# Side-chain swaps in a nanobody against a DUF465 protein

The target is a DUF465 domain-containing protein from Gammaproteobacteria.

Target sequence: MLSTEQSEAFMLGEDHSLLKEFPEYKDTIAKLINVDDAFAKDTKHYNTLDKEIRELELQDSPIGDESMHQLKHDRAELKNALHHRLIAGN

Starting nanobody, numbered sequentially along the chain: EVQLVESGGGVVQPGRSLRLSCAASGFDIDDYFMHWVRQAPGKGLEWIGNIFGLGMTNYNPSLKSLVTISRDDSTNTLYLQMNSLRAEDTAIYYCARLAFFAFSISRGGDDGGYWGKGTLVTVSS

Predicted starting complex, target first:
Amino acid sequence: MLSTEQSEAFMLGEDHSLLKEFPEYKDTIAKLINVDDAFAKDTKHYNTLDKEIRELELQDSPIGDESMHQLKHDRAELKNALHHRLIAGN
Amino acid sequence: EVQLVESGGGVVQPGRSLRLSCAASGFDIDDYFMHWVRQAPGKGLEWIGNIFGLGMTNYNPSLKSLVTISRDDSTNTLYLQMNSLRAEDTAIYYCARLAFFAFSISRGGDDGGYWGKGTLVTVSS
């Protein structure tokens, strides 16, 4: 599989994962990424963690149940923190 | 250039504690999953745990009560605290920058992974 700018955005899109969860905040996400370094960094962390979890699930994956639960918990915590910032910035 | 340099190994008596360090350069340590992995003499690699993002940690369940992973973002340094050391904890300890999923597929020389050279810990009377 050859990656292109469009294919990378579609398959690996860091911002796509947050946009998928909160499509109604599209304009707010775009604004905050450009003006709030902490929001931009947390968004990158969320998209990275979401990609990791999805990749592990695709591998029928062999990490222990406790580790998978911890990753999913971590993703939920980060999503909630980002959501609160989106509400405040809307 | 990405580099990882472990330190803090040496000979330690059973029952003692030891803290290992991993100095990272070429990237920001909080942006990636950072792992500790060890290899006892004549054994395969054993994953210890990792840290990511805001300090979220995951541990090998069999080692969870014995170790603590932390990092200092201002010095770009990863740490492994080991307590109540036993002879079976004798190993070469590596830090590594890996995607979490790469750990489940392949280790040691994996594509896209970066490993330090390791630091030897010997637990002996």

All structures here are computed models, and the binding outcomes are predictions drawn from them.

## 1. N58->Y + S104->F

In the binder, N58 of CDR2 rests against target Q70, and S104 of CDR3 against target P62. With both swapped, predicted affinity increases, and this mutant becomes the running best.

Y58 keeps target Q70, adds L71 and hydrogen-bonds to D74, while F104 covers target P62 and I63. The rings probably bury enough extra surface to outweigh a lost salt bridge between framework K64 and target E66, though their contributions cannot be separated.

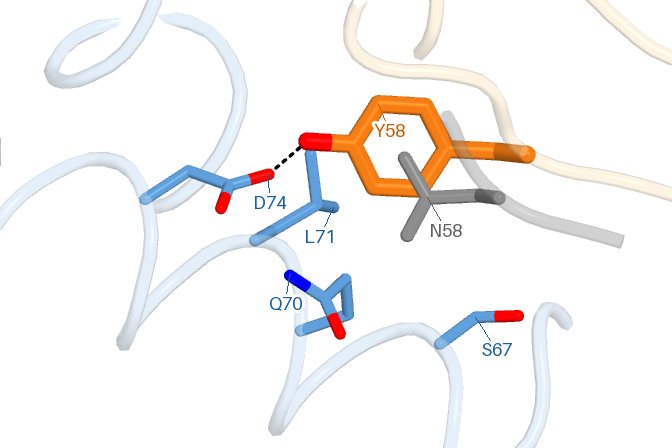
N58->Y beside target S67, Q70, L71 and D74, with the old side chain gray, the new one orange and target residues blue. These views use one predicted model apiece and draw its polar contacts as dashes; the description keeps to bonds found in a majority of the models.

## 2. M56->L + G109->P

M56 in CDR2 lies against target D74, while G109 in CDR3 has no lasting contact. Predicted affinity is essentially unchanged, so the running best stands.

Leucine meets the same aspartate and proline finds no steady partner, consistent with a conservative exchange plus a change outside the interface.

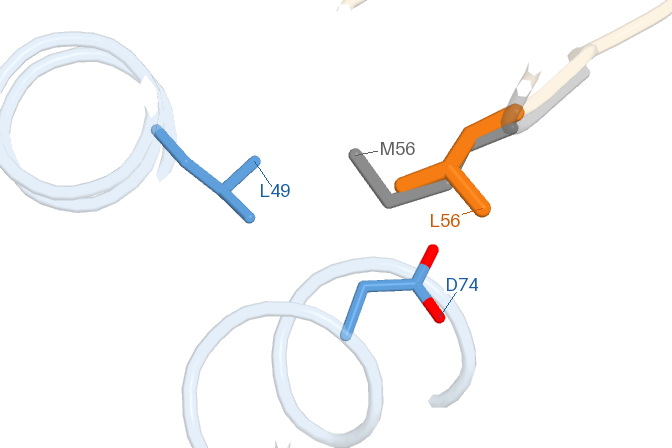
M56->L beside target L49 and D74.

## 3. D30->H + Y32->E

In CDR1, D30 forms a salt bridge with target K41 and a backbone hydrogen bond to H45, and Y32 grazes target K44. This pair comes out far behind in the prediction and is dropped.

The binder can no longer be placed reliably. Removing the acid facing K41 could contribute, but either swap might be responsible.

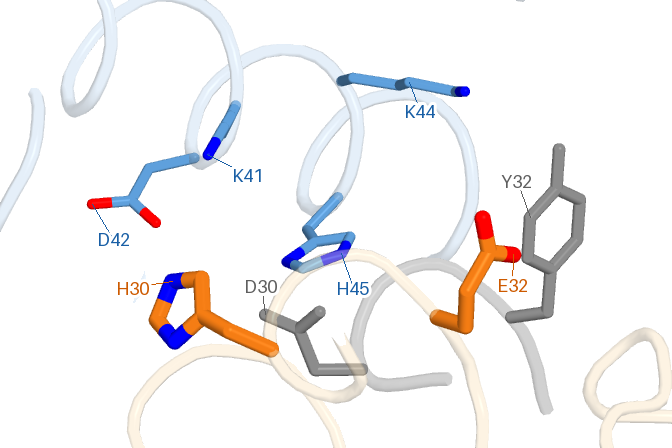
D30->H + Y32->E near target K41, D42, K44 and H45.

## 4. L54->G + M56->L + F101->S

In CDR2, L54 has no steady partner and M56 touches target D74. F101 in CDR3 lies across target K51, E52, E55 and L56, with a backbone hydrogen bond to E52. The combination is predicted to improve binding, and all three swaps carry forward.

S101 keeps that bond, adds another to E52 and still touches target E55 and L56. Binder G54 brushes target H45, and binder L56 stays on D74. Binder F33 gains target T48, F100 gains target L56, and a hydrogen bond to H45 passes from binder D31 to D30. A small hydroxyl may suit this acidic patch, though the glycine could also matter.

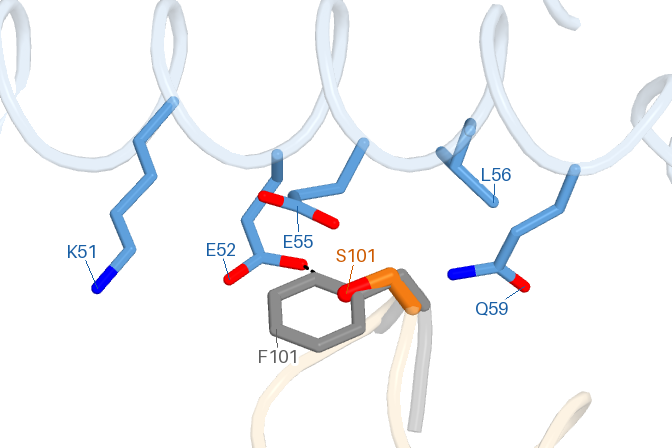
F101->S among target K51, E52, E55, L56 and Q59.

## 5. G53->R

G53 in CDR2 only skims target H45. With arginine there, predicted affinity decreases sharply, and the glycine stays.

No dependable arrangement of the complex emerges. There is probably too little room against the target helix, or the loop needs glycine's backbone freedom.

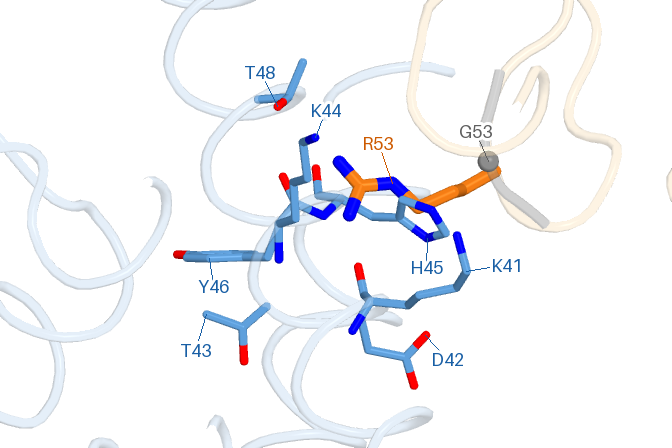
G53->R laid onto the earlier design's pose, near target K41, K44, H45 and T48.

## 6. D30->S + S101->L

Binder D30 pairs with target K41 and makes hydrogen bonds to H45, while S101 bonds to target E52 and touches E55 and L56. Predicted affinity is much lower, and neither swap is kept.

S30 reduces the salt bridge to a hydrogen bond and holds H45 only through the backbone. L101 reaches target Q59 and P62 but loses the side-chain bond to E52. Weakened polar pairing at either site could explain the drop.

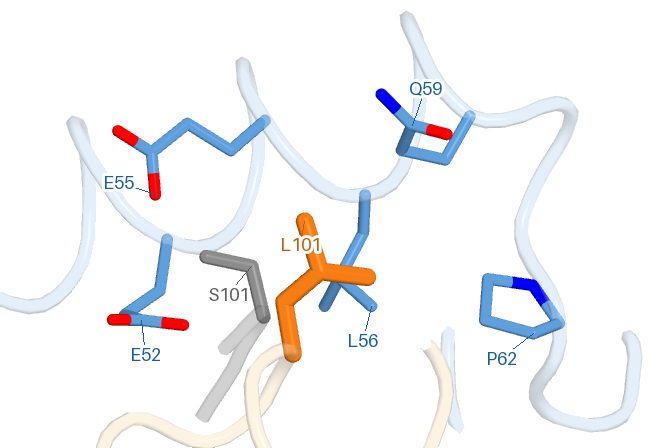
S101->L with target E52, E55, L56, Q59 and P62.

## 7. F100->L + S101->F

F100 in CDR3 nestles among target E52, L56, I63 and L71, and both it and S101 hydrogen-bond to E52. These swaps are expected to hurt badly, leaving the running best in place.

L100 no longer reaches I63, F101 lacks the hydroxyl for E52, and binder F104 slips off target P62. Leucine may underfill the hydrophobic site, but its effect is mixed with that of losing serine.

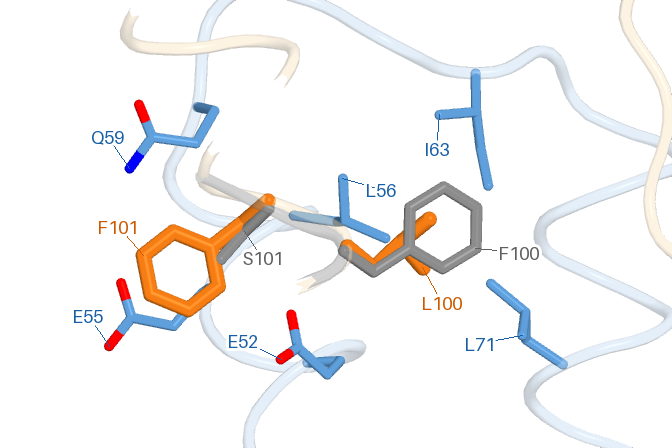
F100->L + S101->F with target E52, E55, L56, Q59, I63 and L71.

## 8. D31->S + A99->T + F100->Y

D31 in CDR1 forms salt bridges with target K41 and K44. In CDR3, A99 grazes target E52, and F100 sits against the hydrophobic patch beside it. The mutant comes out far behind in the prediction and is set aside.

The model is too uncertain to show new contacts. Lost charge pairing, crowding by threonine and a buried tyrosine hydroxyl are all possible causes.

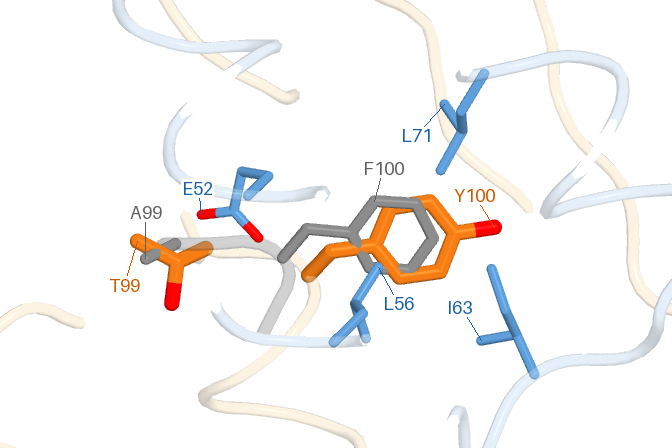
F100->Y + A99->T near target E52, L56, I63 and L71.

## 9. Y32->E

In the running best, Y32 of CDR1 has no persistent target contact. Glutamate here is predicted to impair binding severely, so tyrosine remains.

The binder finds no reliable placement, which the contacts do not explain. Perhaps the ring supports the shape of CDR1. This swap alone could account for mutant 3, leaving the effect of D30->H unresolved.

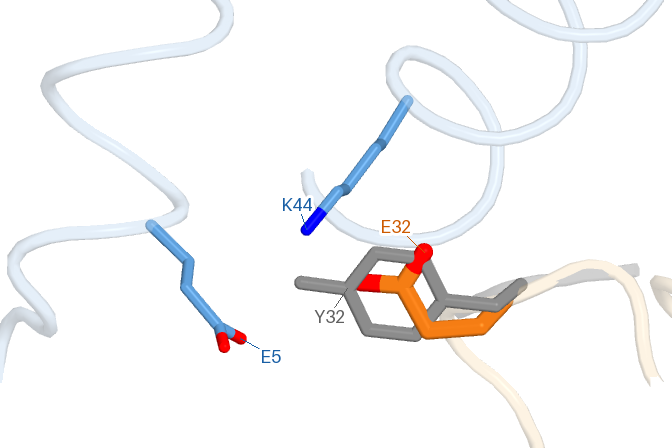
Y32->E laid onto the earlier design's pose, with target E5 and K44.

## 10. I105->R

I105 in CDR3 leans on target Q59. Predicted affinity is higher with arginine, which joins the running best.

R105 itself hardly meets Q59, but binder S101 gains a backbone hydrogen bond to it. The loop may settle more favorably, and a positive charge may complement the target's nearby acids, although no salt bridge appears.

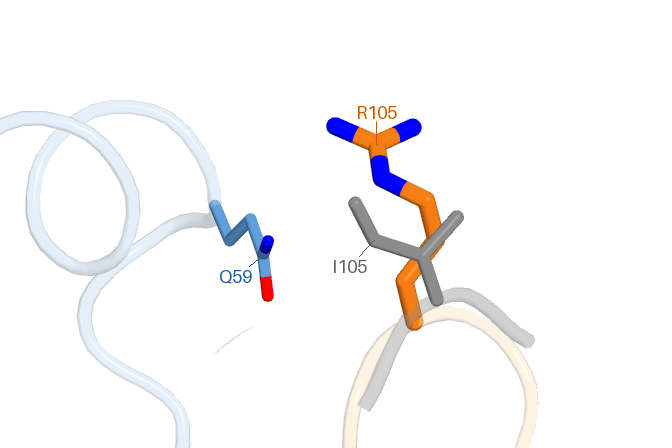
I105->R beside target Q59.

## 11. S101->F

Binder S101 has backbone hydrogen bonds to target E52 and Q59, a side-chain bond to E52, and contact with E55 and L56. When the original phenylalanine returns, predicted affinity decreases, so serine stays.

The ring keeps both backbone bonds and spreads over target K51, E52, E55 and L56. Since only position 101 changes, the likely lesson is that serine's bond to E52 is worth more than broader contact with this charged surface.

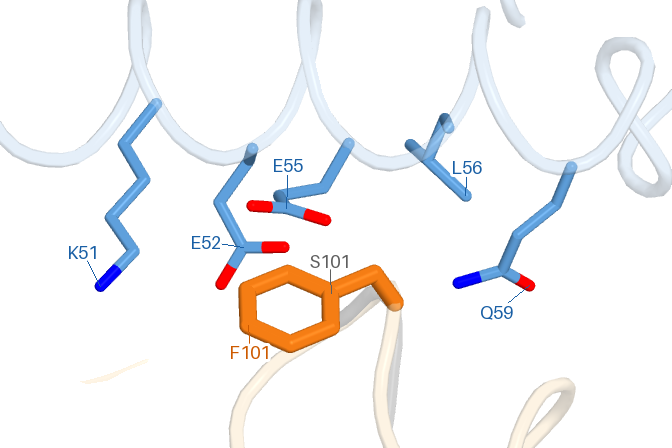
S101->F against target K51, E52, E55, L56 and Q59.

## 12. G54->T + F104->M

Binder G54 brushes target H45, and F104 covers P62 and I63 in the target loop. This mutant comes out behind in the prediction and is not kept.

T54 has no steady contact. M104 holds both loop residues and adds target L56, but binder F100 loses target L71. Methionine may disturb the neighboring packing, or threonine may strain CDR2.

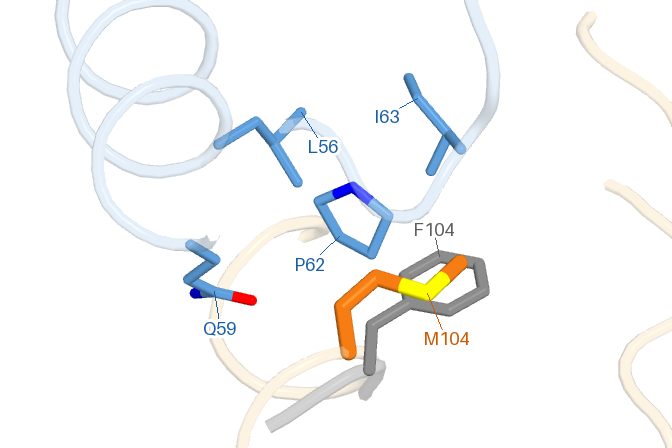
F104->M with target L56, Q59, P62 and I63.

## 13. F100->S

Binder F100 contacts target E52, L56, I63 and L71. Serine in its place gives much lower predicted affinity and is discarded.

S100 adds a hydrogen bond to E52 but gives up I63 and L71, and neighboring S101 loses its bonds to E52. Although binder F33 picks up L71, the missing ring probably leaves the hydrophobic patch poorly covered.

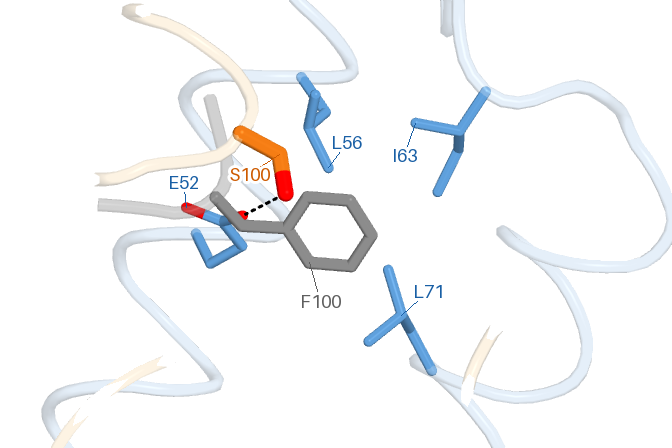
F100->S with target E52, L56, I63 and L71.

## 14. F100->Q

The same ring, seated on target L56, I63 and L71, now becomes glutamine. Predicted affinity decreases steeply, and F100 is retained.

Q100 keeps the backbone bond to target E52 but packs only against target L56. Binder S101 holds its bonds this time, which points to lost nonpolar contact as the shared problem.

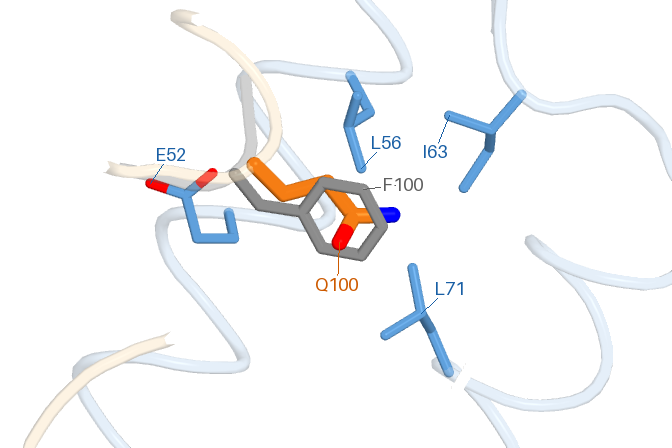
F100->Q with target E52, L56, I63 and L71.

## 15. D30->N + G54->S + F100->S

Binder D30 engages target K41 and H45, G54 skims H45, and F100 covers the hydrophobic patch. Together the swaps are expected to hurt greatly, and none carries forward.

The model yields no trustworthy binding geometry. F100->S is already very costly alone, so little can be inferred about the other two.

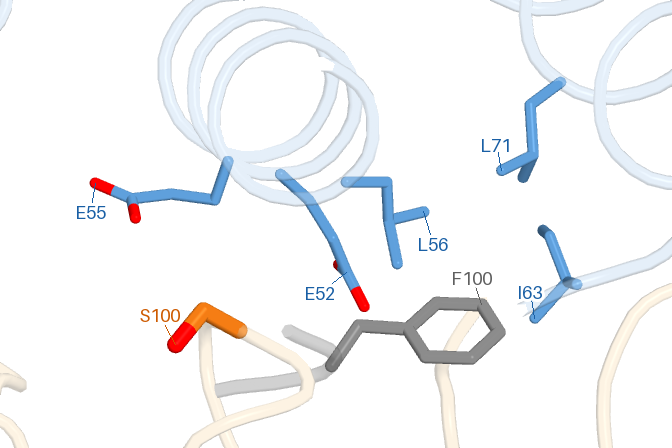
F100->S near target E52, E55, L56, I63 and L71.

## 16. F33->Y + S101->Y

F33 in CDR1 rests on target T48 and E52, while S101 bonds to target E52 and Q59. The two tyrosines are predicted to impair binding strongly, and the running best stands.

Y33 loses T48, and Y101 loses both the side-chain bond to E52 and the backbone bond to Q59. This fits a preference for serine at 101, though the added hydroxyl at 33 may also contribute.

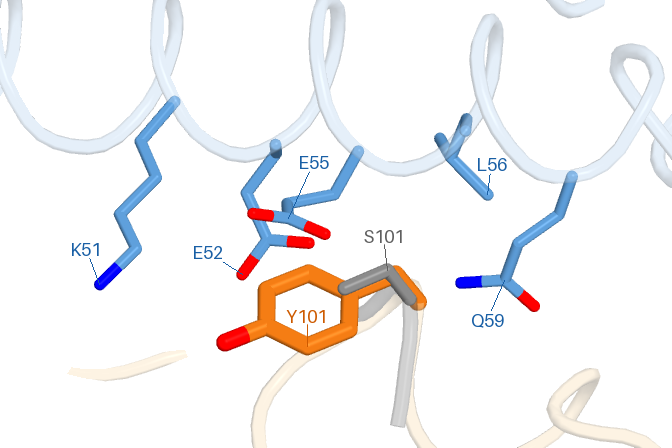
S101->Y with target K51, E52, E55, L56 and Q59.

## The resulting design and what the target wants

The best design is mutant 10, carrying L54->G + M56->L + N58->Y + F101->S + S104->F + I105->R. Its predicted affinity is far higher than that of the starting nanobody, with moderate confidence in the modelled interface.

Final sequence: EVQLVESGGGVVQPGRSLRLSCAASGFDIDDYFMHWVRQAPGKGLEWIGNIFGGGLTYYNPSLKSLVTISRDDSTNTLYLQMNSLRAEDTAIYYCARLAFSAFFRSRGGDDGGYWGKGTLVTVSS

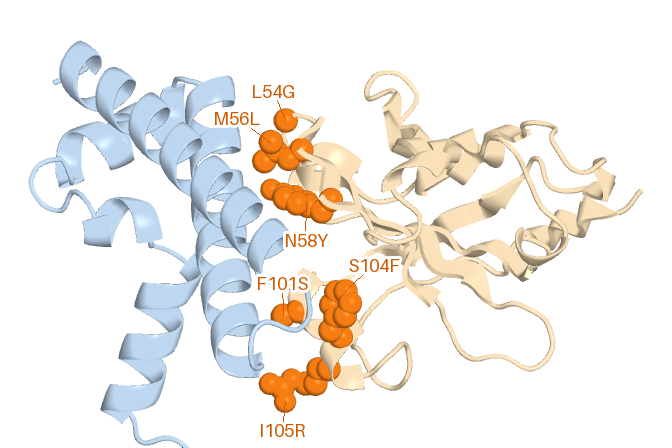
The final complex, with the target pale blue, the binder pale orange and side chains that differ from the start as orange spheres.

At the center, the predictions favor binder F100 against target L56, I63 and L71, next to a small hydrogen-bond donor, S101, for target E52. Two more binder rings are favored as a pair: Y58 at target Q70, L71 and D74, and F104 at target P62 and I63. Arginine is preferred to isoleucine at binder position 105.

Along the target helix, the best model sets binder acids D28, D30 and D31 against target K41, with D31 also reaching K44. Binder F33 and F52 cover target H45, T48 and E52. None of these positions is tested alone.

In the binder, the predictions argue against polar replacements at 100, bulky side chains at 101, arginine at 53 and glutamate at 32, and more tentatively against removing the CDR1 acids.